The target was a nucleotidyltransferase family protein from Sulfurimonas: MTLNSIINFLHEHKDELKQDYYVEEIGVFGSYAKHQEKESSDIDFFVKFSQKSYRNLTRLYDYFEKAFGKKVDIITEHKNMRPSLRREIQSSIIYG

The starting binder was a nanobody: EVQLVESGGGLVQAGGSLRLSCVASGIDFILINMAWYRQPPGNERDWVATISRRRTYYADSVKGRFTVSRDNAKNTLYLQMNSLEPEDTATYYCWDMLSDIWGQGTLVTVSS

The predicted pose of the binder on its target:
Amino acid sequence: MTLNSIINFLHEHKDELKQDYYVEEIGVFGSYAKHQEKESSDIDFFVKFSQKSYRNLTRLYDYFEKAFGKKVDIITEHKNMRPSLRREIQSSIIYG
Amino acid sequence: EVQLVESGGGLVQAGGSLRLSCVASGIDFILINMAWYRQPPGNERDWVATISRRRTYYADSVKGRFTVSRDNAKNTLYLQMNSLEPEDTATYYCWDMLSDIWGQGTLVTVSS
Repeated sequence: MTLNSIINFLHEHKDELKQDYYVEEIGVFGSYAKHQEKESSDIDFFVKFSQKSYRNLTRLYDYFEKAFGKKVDIITEHKNMRPSLRREIQSSIIYG
Repeated sequence: EVQLVESGGGLVQAGGSLRLSCVASGIDFILINMAWYRQPPGNERDWVATISRRRTYYADSVKGRFTVSRDNAKNTLYLQMNSLEPEDTATYYCWDMLSDIWGQGTLVTVSS
């Protein structure tokens, strides 16, 4: 599993993610984006939903874990996110 | 309707420890994206820590001293605060990032 294969998947399924999973924007950050991943590494996504709900978040977790066969983590965007957390995510983020 | 209630604040001497709790009610869910913020007297709310499904994140000022965790069975978010300093004096709030709901806050005062 590589960053390129993750990004290609996001591009190939962009319409499904937008229409069925309410994903407005998505990026990869963390170890995969920094090229520091290991076989056991989770895939870290930063997601802006067009419709926020716990159901939509849970469905997206399930979708990605099935698609990638790996554990994932999803951080949702919010305007109240403070600069230090936002800076960590934005410094490594690669948008799909 | 989501409600968040913080507790565990109080007066503590510098170098001491406190554990804050944030109990969520009104939803049947796993606490996935939650955060602790603090508001020092006369200042804006500052980010302290975030917990997602699988990771924790910390502001530089608290890294190594504070630990965020959760107990999904109790719908409770925790903030363990060690090696407290007078600069940690603030009202501490928990925040549910997805619903944008804040708790009412719990006051922590660290005396020198």

The site spanned the target's strand residues Asp44 and Val72 to Thr76, helical residues including Tyr54, Leu57, Tyr61 and Leu85, and neighboring loops. Numbering is sequential along each chain, not by an antibody scheme. All complexes were modeled, so structures and binding outcomes are predictions rather than measurements.

## Candidate 1: I32T and L98P

Binder Ile32 packed against target Leu57 and Tyr61, and binder Leu98 against target Lys52, Ser53, Tyr54 and Thr76. Predicted binding was far weaker than for the starting design. No reliable pose emerged; both substitutions plausibly removed useful nonpolar surface.

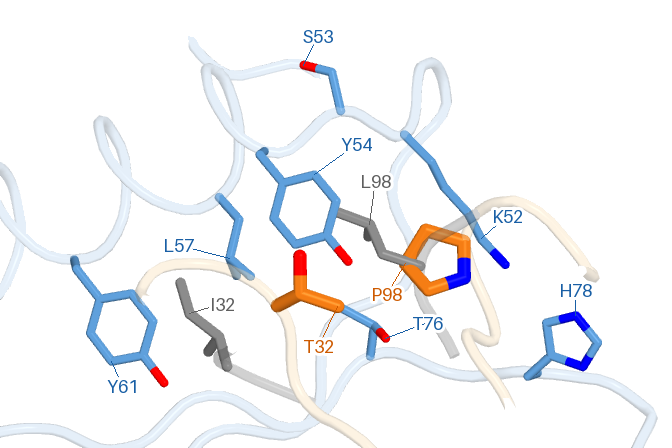
L98P and I32T laid onto the earlier pose near target Tyr54, Leu57 and Tyr61, with old side chains gray, new ones orange and target residues blue. These views use one predicted model apiece and draw its polar contacts as dashes; the discussion ignores those that don't recur across predictions.

## Candidate 2: R54K and M97Q

Binder Arg54 formed a salt bridge with target Glu65 and hydrogen bonds with Val72 and Asp73, while binder Met97 only grazed the target. The substitutions were predicted to weaken binding. The pose was uncertain, but lysine may not reproduce arginine's reach and bonding geometry.

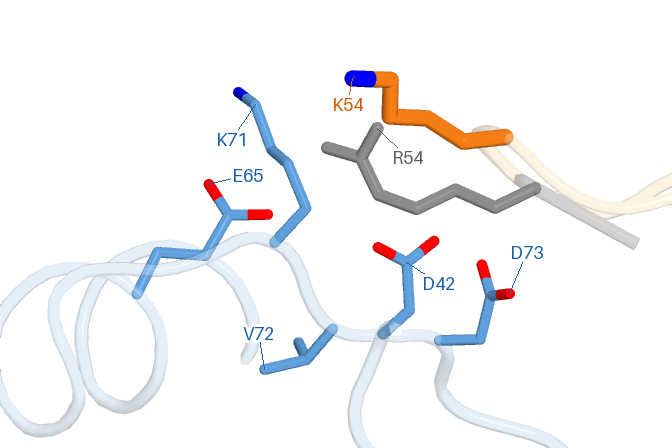
R54K near target Glu65, Val72 and Asp73.

## Candidate 3: S52A, R55L and D96T

Binder Ser52 and Asp96 hydrogen-bonded to target Asp73 and Tyr54, respectively, and binder Arg55 paired with target Asp44. The variant's modeled hold was weaker. It could not be placed confidently, perhaps because three polar contacts were disturbed at once.

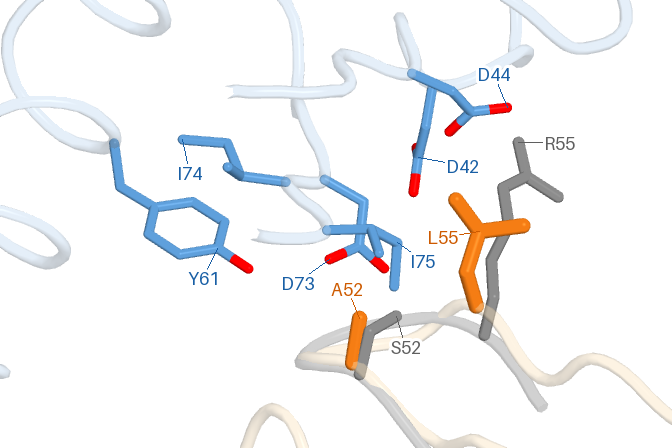
R55L and S52A near target Asp44 and Asp73.

## Candidate 4: I32F and L98F

Both aliphatic binder residues lay against the target's helical patch, Ile32 at Tyr61 and Leu98 at Tyr54. With two phenylalanines in place, predicted engagement was worse than for the current lead. No dependable pose showed whether either ring fitted.

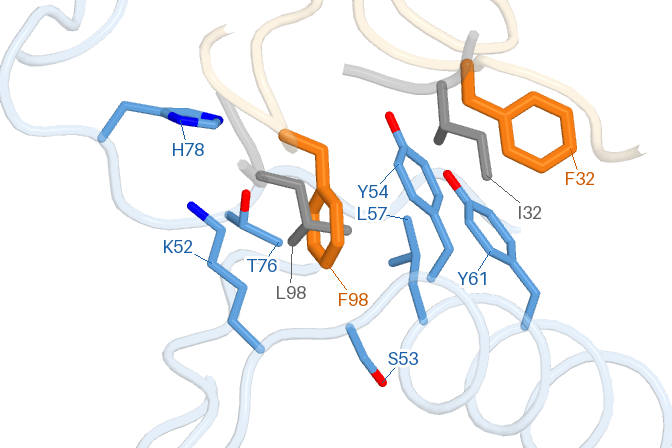
L98F and I32F near target Tyr54, Leu57 and Tyr61.

## Candidate 5: Y57H and L98W

Binder Tyr57 rested on target Phe29 and Leu85, and binder Leu98 on target Lys52 to Tyr54. The computed grip loosened. The pose was again unresolved; histidine may have been too polar, or tryptophan too large.

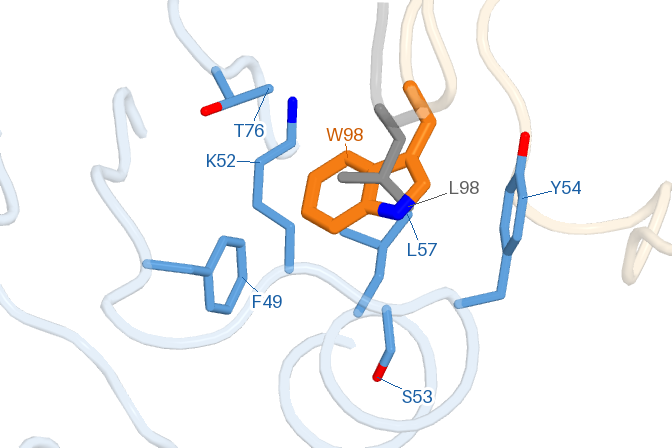
L98W near target Phe49, Tyr54 and Leu57.

## Candidate 6: S52T, M97V and L98I

Binder Ser52 bonded to target Asp73, binder Met97 brushed target His78, and binder Leu98 lay against target Tyr54 and Thr76. Predicted binding strength rose, and all three substitutions entered the lead.

Binder Thr52 kept the hydrogen bond and added packing on target Ile75. Binder Val97 packed on target His78, and binder Ile98 reached target Leu57 while leaving Thr76. Binder Asp100 gained a salt bridge to target Lys79. These β-branched side chains probably fitted more snugly, although some packing elsewhere was lost.

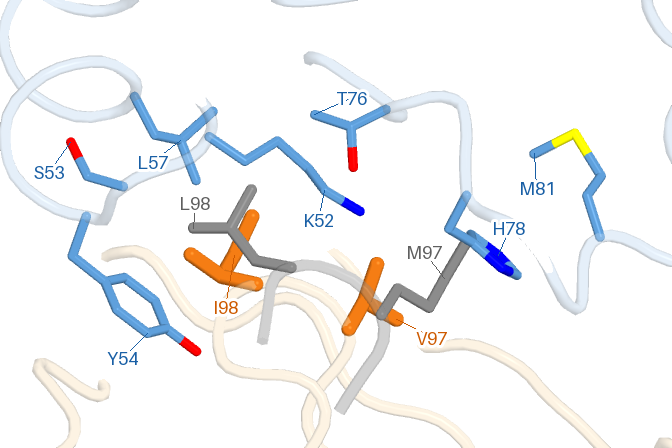
L98I and M97V near target Tyr54, Leu57 and His78.

## Candidate 7: D28E, R55Q and I98V

Binder Asp28 scarcely met target Tyr54, binder Arg55 paired with target Asp42 and Asp44, and binder Ile98 reached target Leu57. The changes greatly weakened predicted binding. Binder Glu28 made no stable contact, Gln55 traded the salt bridges for a hydrogen bond, and Val98 fell short of target Leu57, a likely cost of its smaller size.

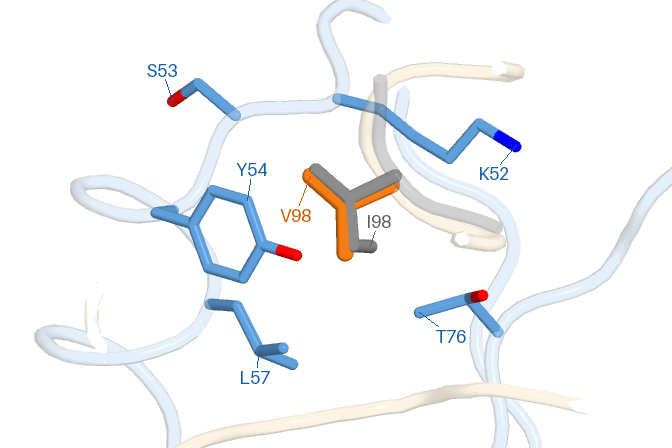
I98V near target Tyr54 and Leu57.

## Candidate 8: N33E and R55N

In the current lead, binder Asn33 only skimmed target Ile74 and Thr76, while binder Arg55 bridged target Asp42 and Asp44. The predicted hold was far stronger, and this variant became the lead.

Binder Glu33 packed on target Ile75 and Thr76 and hydrogen-bonded to both the backbone and side chain of Thr76. Binder Asn55 bonded to target Asp44 and Asp73. Glutamate's extra reach may have anchored the strand, though neither substitution was tested alone.

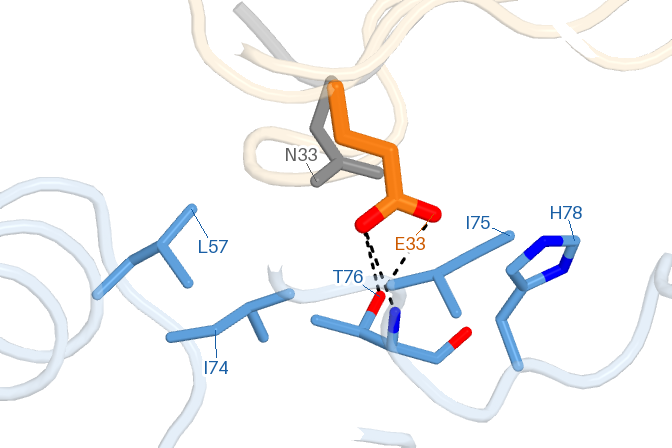
N33E near target Ile75 and Thr76.

## Candidate 9: R54S and D96Y

Binder Arg54 contacted target Asp42, Glu65 and Lys71 to Asp73, and binder Asp96 bonded to target Tyr54. The target was predicted to be engaged far worse than by the current lead. Binder Ser54 bonded to target Asp42 and Asp73 but lost the Glu65 salt bridge, and binder Tyr96 hardly reached target Tyr54. Either loss could have contributed.

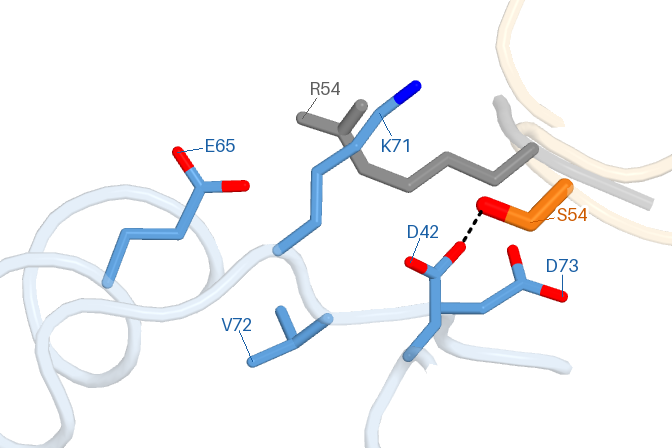
R54S near target Asp42, Glu65 and Asp73.

## Candidate 10: L31K, D96G and V97D

Binder Leu31 grazed target Tyr54, binder Asp96 bonded to it, and binder Val97 packed on target His78. The modeled grip loosened. Binder Lys31 reached target Thr58 and Tyr61, and binder Asp97 paired with target Lys52. However, binder Gly96 lost contact and binder Glu33 released target Thr76, which probably outweighed the gains.

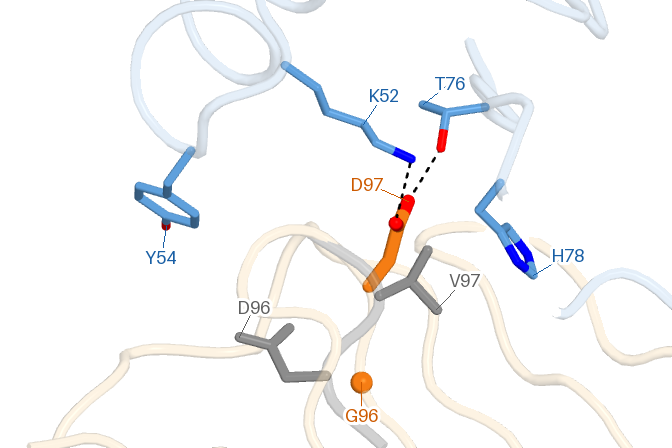
V97D and D96G near target Lys52, Tyr54 and His78.

## Candidate 11: N55Q and Y57M

Binder Asn55 bonded to target Asp44 and Asp73, and binder Tyr57 covered target Ile75 and Leu85. Predicted binding fell below that of the current lead. Both replacements kept these contacts, but binder Glu33 and Thr52 left target Ile75, and binder Trp47 left target Leu85. The surrounding packing may have suffered.

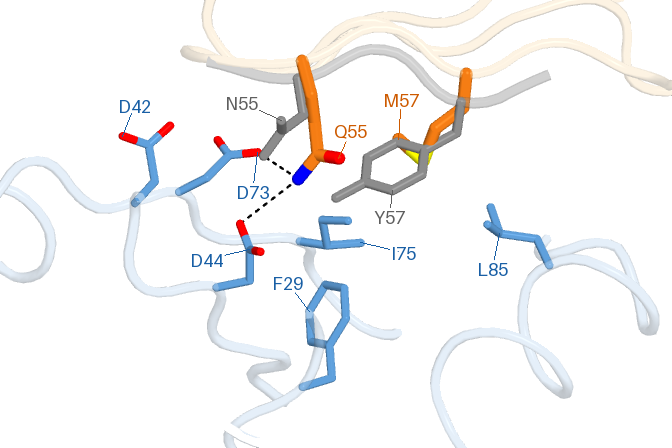
N55Q and Y57M near target Asp44, Asp73, Ile75 and Leu85.

## Candidate 12: T52N, R53F and I98Y

Binder Thr52 and Arg53 both bonded to target Asp73 and packed on Ile75 and Tyr61, respectively; binder Ile98 lay against target Tyr54 and Leu57. The substitutions sharply weakened computed binding. No credible pose remained, possibly because two adjacent contacts with the target strand were disturbed.

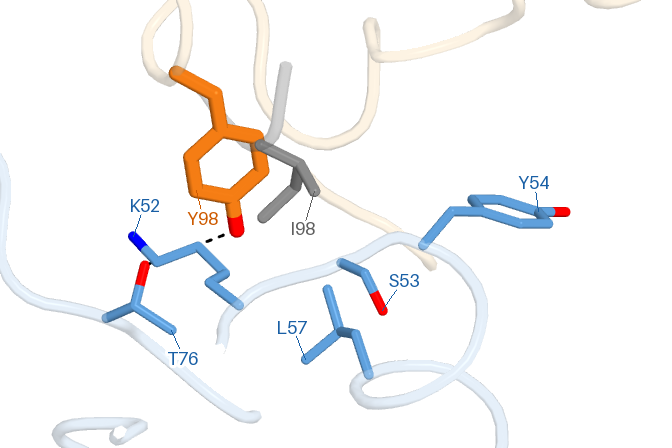
I98Y near target Tyr54, Leu57 and Thr76.

## Candidate 13: R54S and I98Y

Binder Arg54 held the salt bridge to target Glu65, and binder Ile98 packed on target Lys52 to Tyr54 and Leu57. The predicted hold was essentially unchanged, so the lead stayed. Binder Ser54 again lost the bridge, while binder Tyr98 added packing on target Phe49 and a hydrogen bond to Thr76. Gain and loss may have canceled; evidently neither substitution was necessarily ruinous.

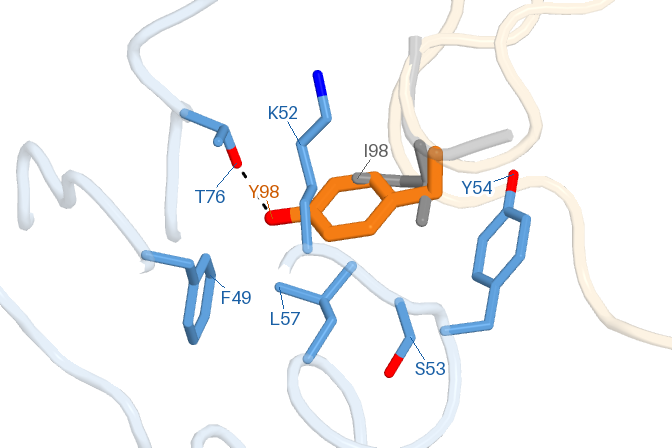
I98Y near target Phe49, Tyr54 and Thr76.

## Candidate 14: N55K and S99I

Binder Asn55 hydrogen-bonded to target Asp44 and Asp73, whereas binder Ser99 had no lasting contact. With these substitutions, modeled engagement was better than for the current lead, and both were kept. Binder Lys55 formed a salt bridge with target Asp44, and binder Ile99 packed on target Tyr54. Charge pairing and added nonpolar contact may both have helped.

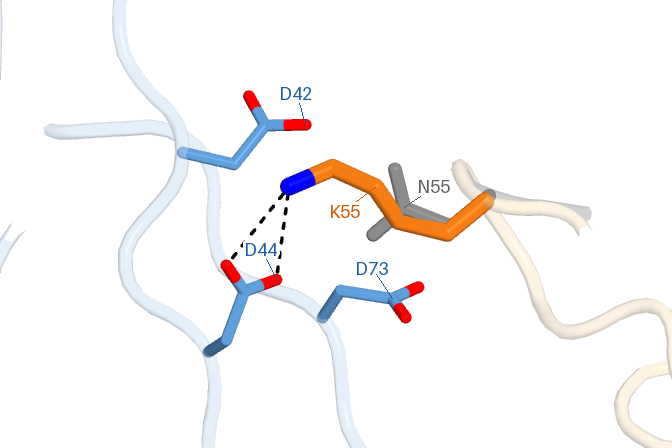
N55K near target Asp42, Asp44 and Asp73.

## Candidate 15: T52Q and I99N

Binder Thr52 engaged target Asp73 and Ile75, and binder Ile99 rested on target Tyr54. The predicted grip loosened greatly. Binder Asn99 still touched the tyrosine, but binder Gln52 barely met the strand. Binder Arg53 lost its backbone bond to target Asp73, and binder Asp46 its salt bridge to target Arg82. Glutamine was probably too long for this position.

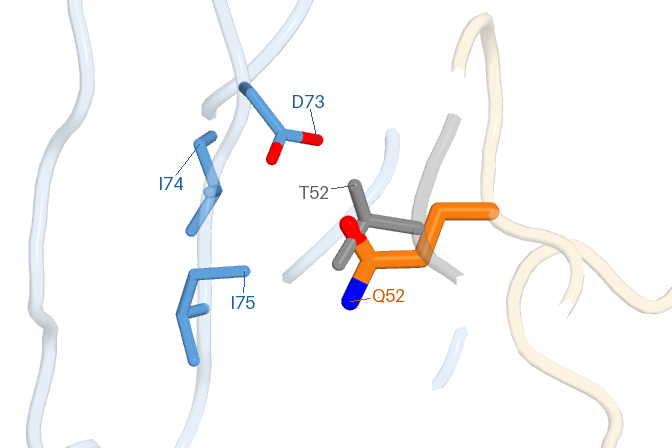
T52Q near target Asp73, Ile74 and Ile75.

## Candidate 16: K55N and I98L

Binder Lys55 paired with target Asp44, and binder Ile98 packed on target Lys52 to Tyr54 and Leu57. Predicted binding strength was lower than for the current lead. Binder Leu98 kept the same partners, while Asn55 exchanged the salt bridge for hydrogen bonds. The lost charge or a subtler change in shape could have been responsible.

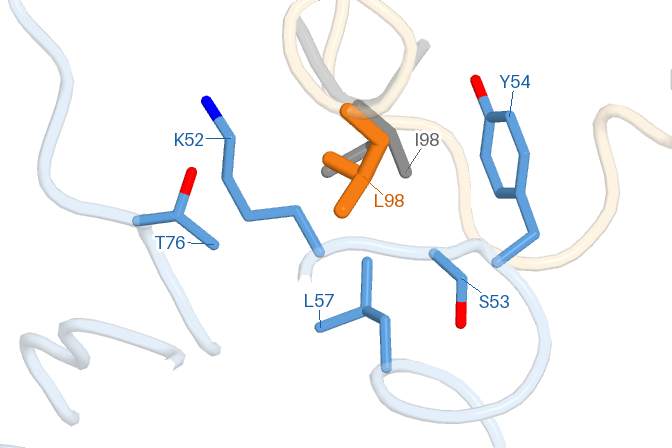
I98L near target Tyr54 and Leu57.

## Candidate 17: Y58F and I98P

Binder Tyr58 had no persistent contact, while binder Ile98 spanned target Lys52 to Tyr54 and Leu57. The changes were predicted to weaken binding greatly. Binder Phe58 just brushed target Glu88, and binder Pro98 retained only target Ser53 and Tyr54. Proline's short, constrained ring probably covered this patch poorly.

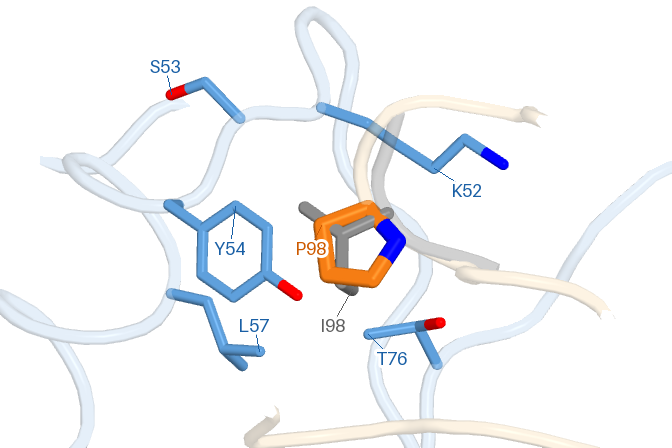
I98P near target Ser53, Tyr54 and Leu57.

## The resulting design

Candidate 14 was the best overall, with a confidently modeled interface and far stronger predicted binding than the start. It carried N33E, S52T, R55K, M97V, L98I and S99I: EVQLVESGGGLVQAGGSLRLSCVASGIDFILIEMAWYRQPPGNERDWVATITRRKTYYADSVKGRFTVSRDNAKNTLYLQMNSLEPEDTATYYCWDVIIDIWGQGTLVTVSS

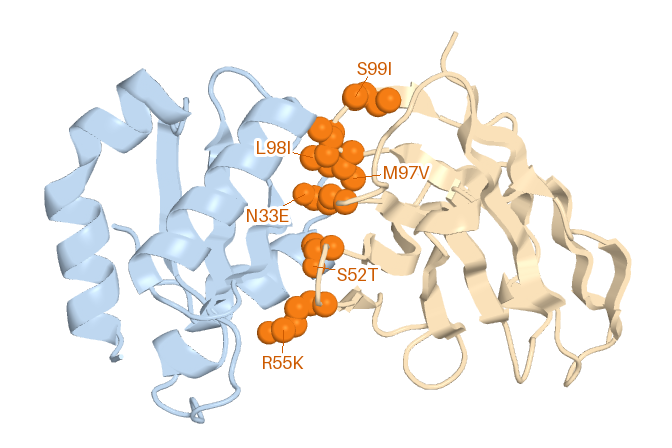
The final complex, with the target pale blue, the binder pale orange and side chains that differ from the start as orange spheres.

Since substitutions always came in groups, individual preferences remained inferences. Along the target strand, the predictions favored glutamate at binder position 33 to bond with target Thr76, and compact threonine at binder 52 to meet target Asp73 and Ile75. Beside the target's acidic residues, they favored arginine at binder 54 and lysine at 55, although serine and asparagine, respectively, were tolerated in some combinations.

Around target Tyr54 and Leu57, they favored isoleucine at binder 32, 98 and 99, with a hydrogen-bonding aspartate at 96; tyrosine at 98 was accommodated in one combination. Binder Val97 suited target His78, and binder Trp47 and Tyr57 covered target Leu85. The predictions argued against proline or valine at binder 98, replacing binder Asp96, putting an amide side chain at binder 52, and adding new contacts at the expense of the bonds to target Thr76.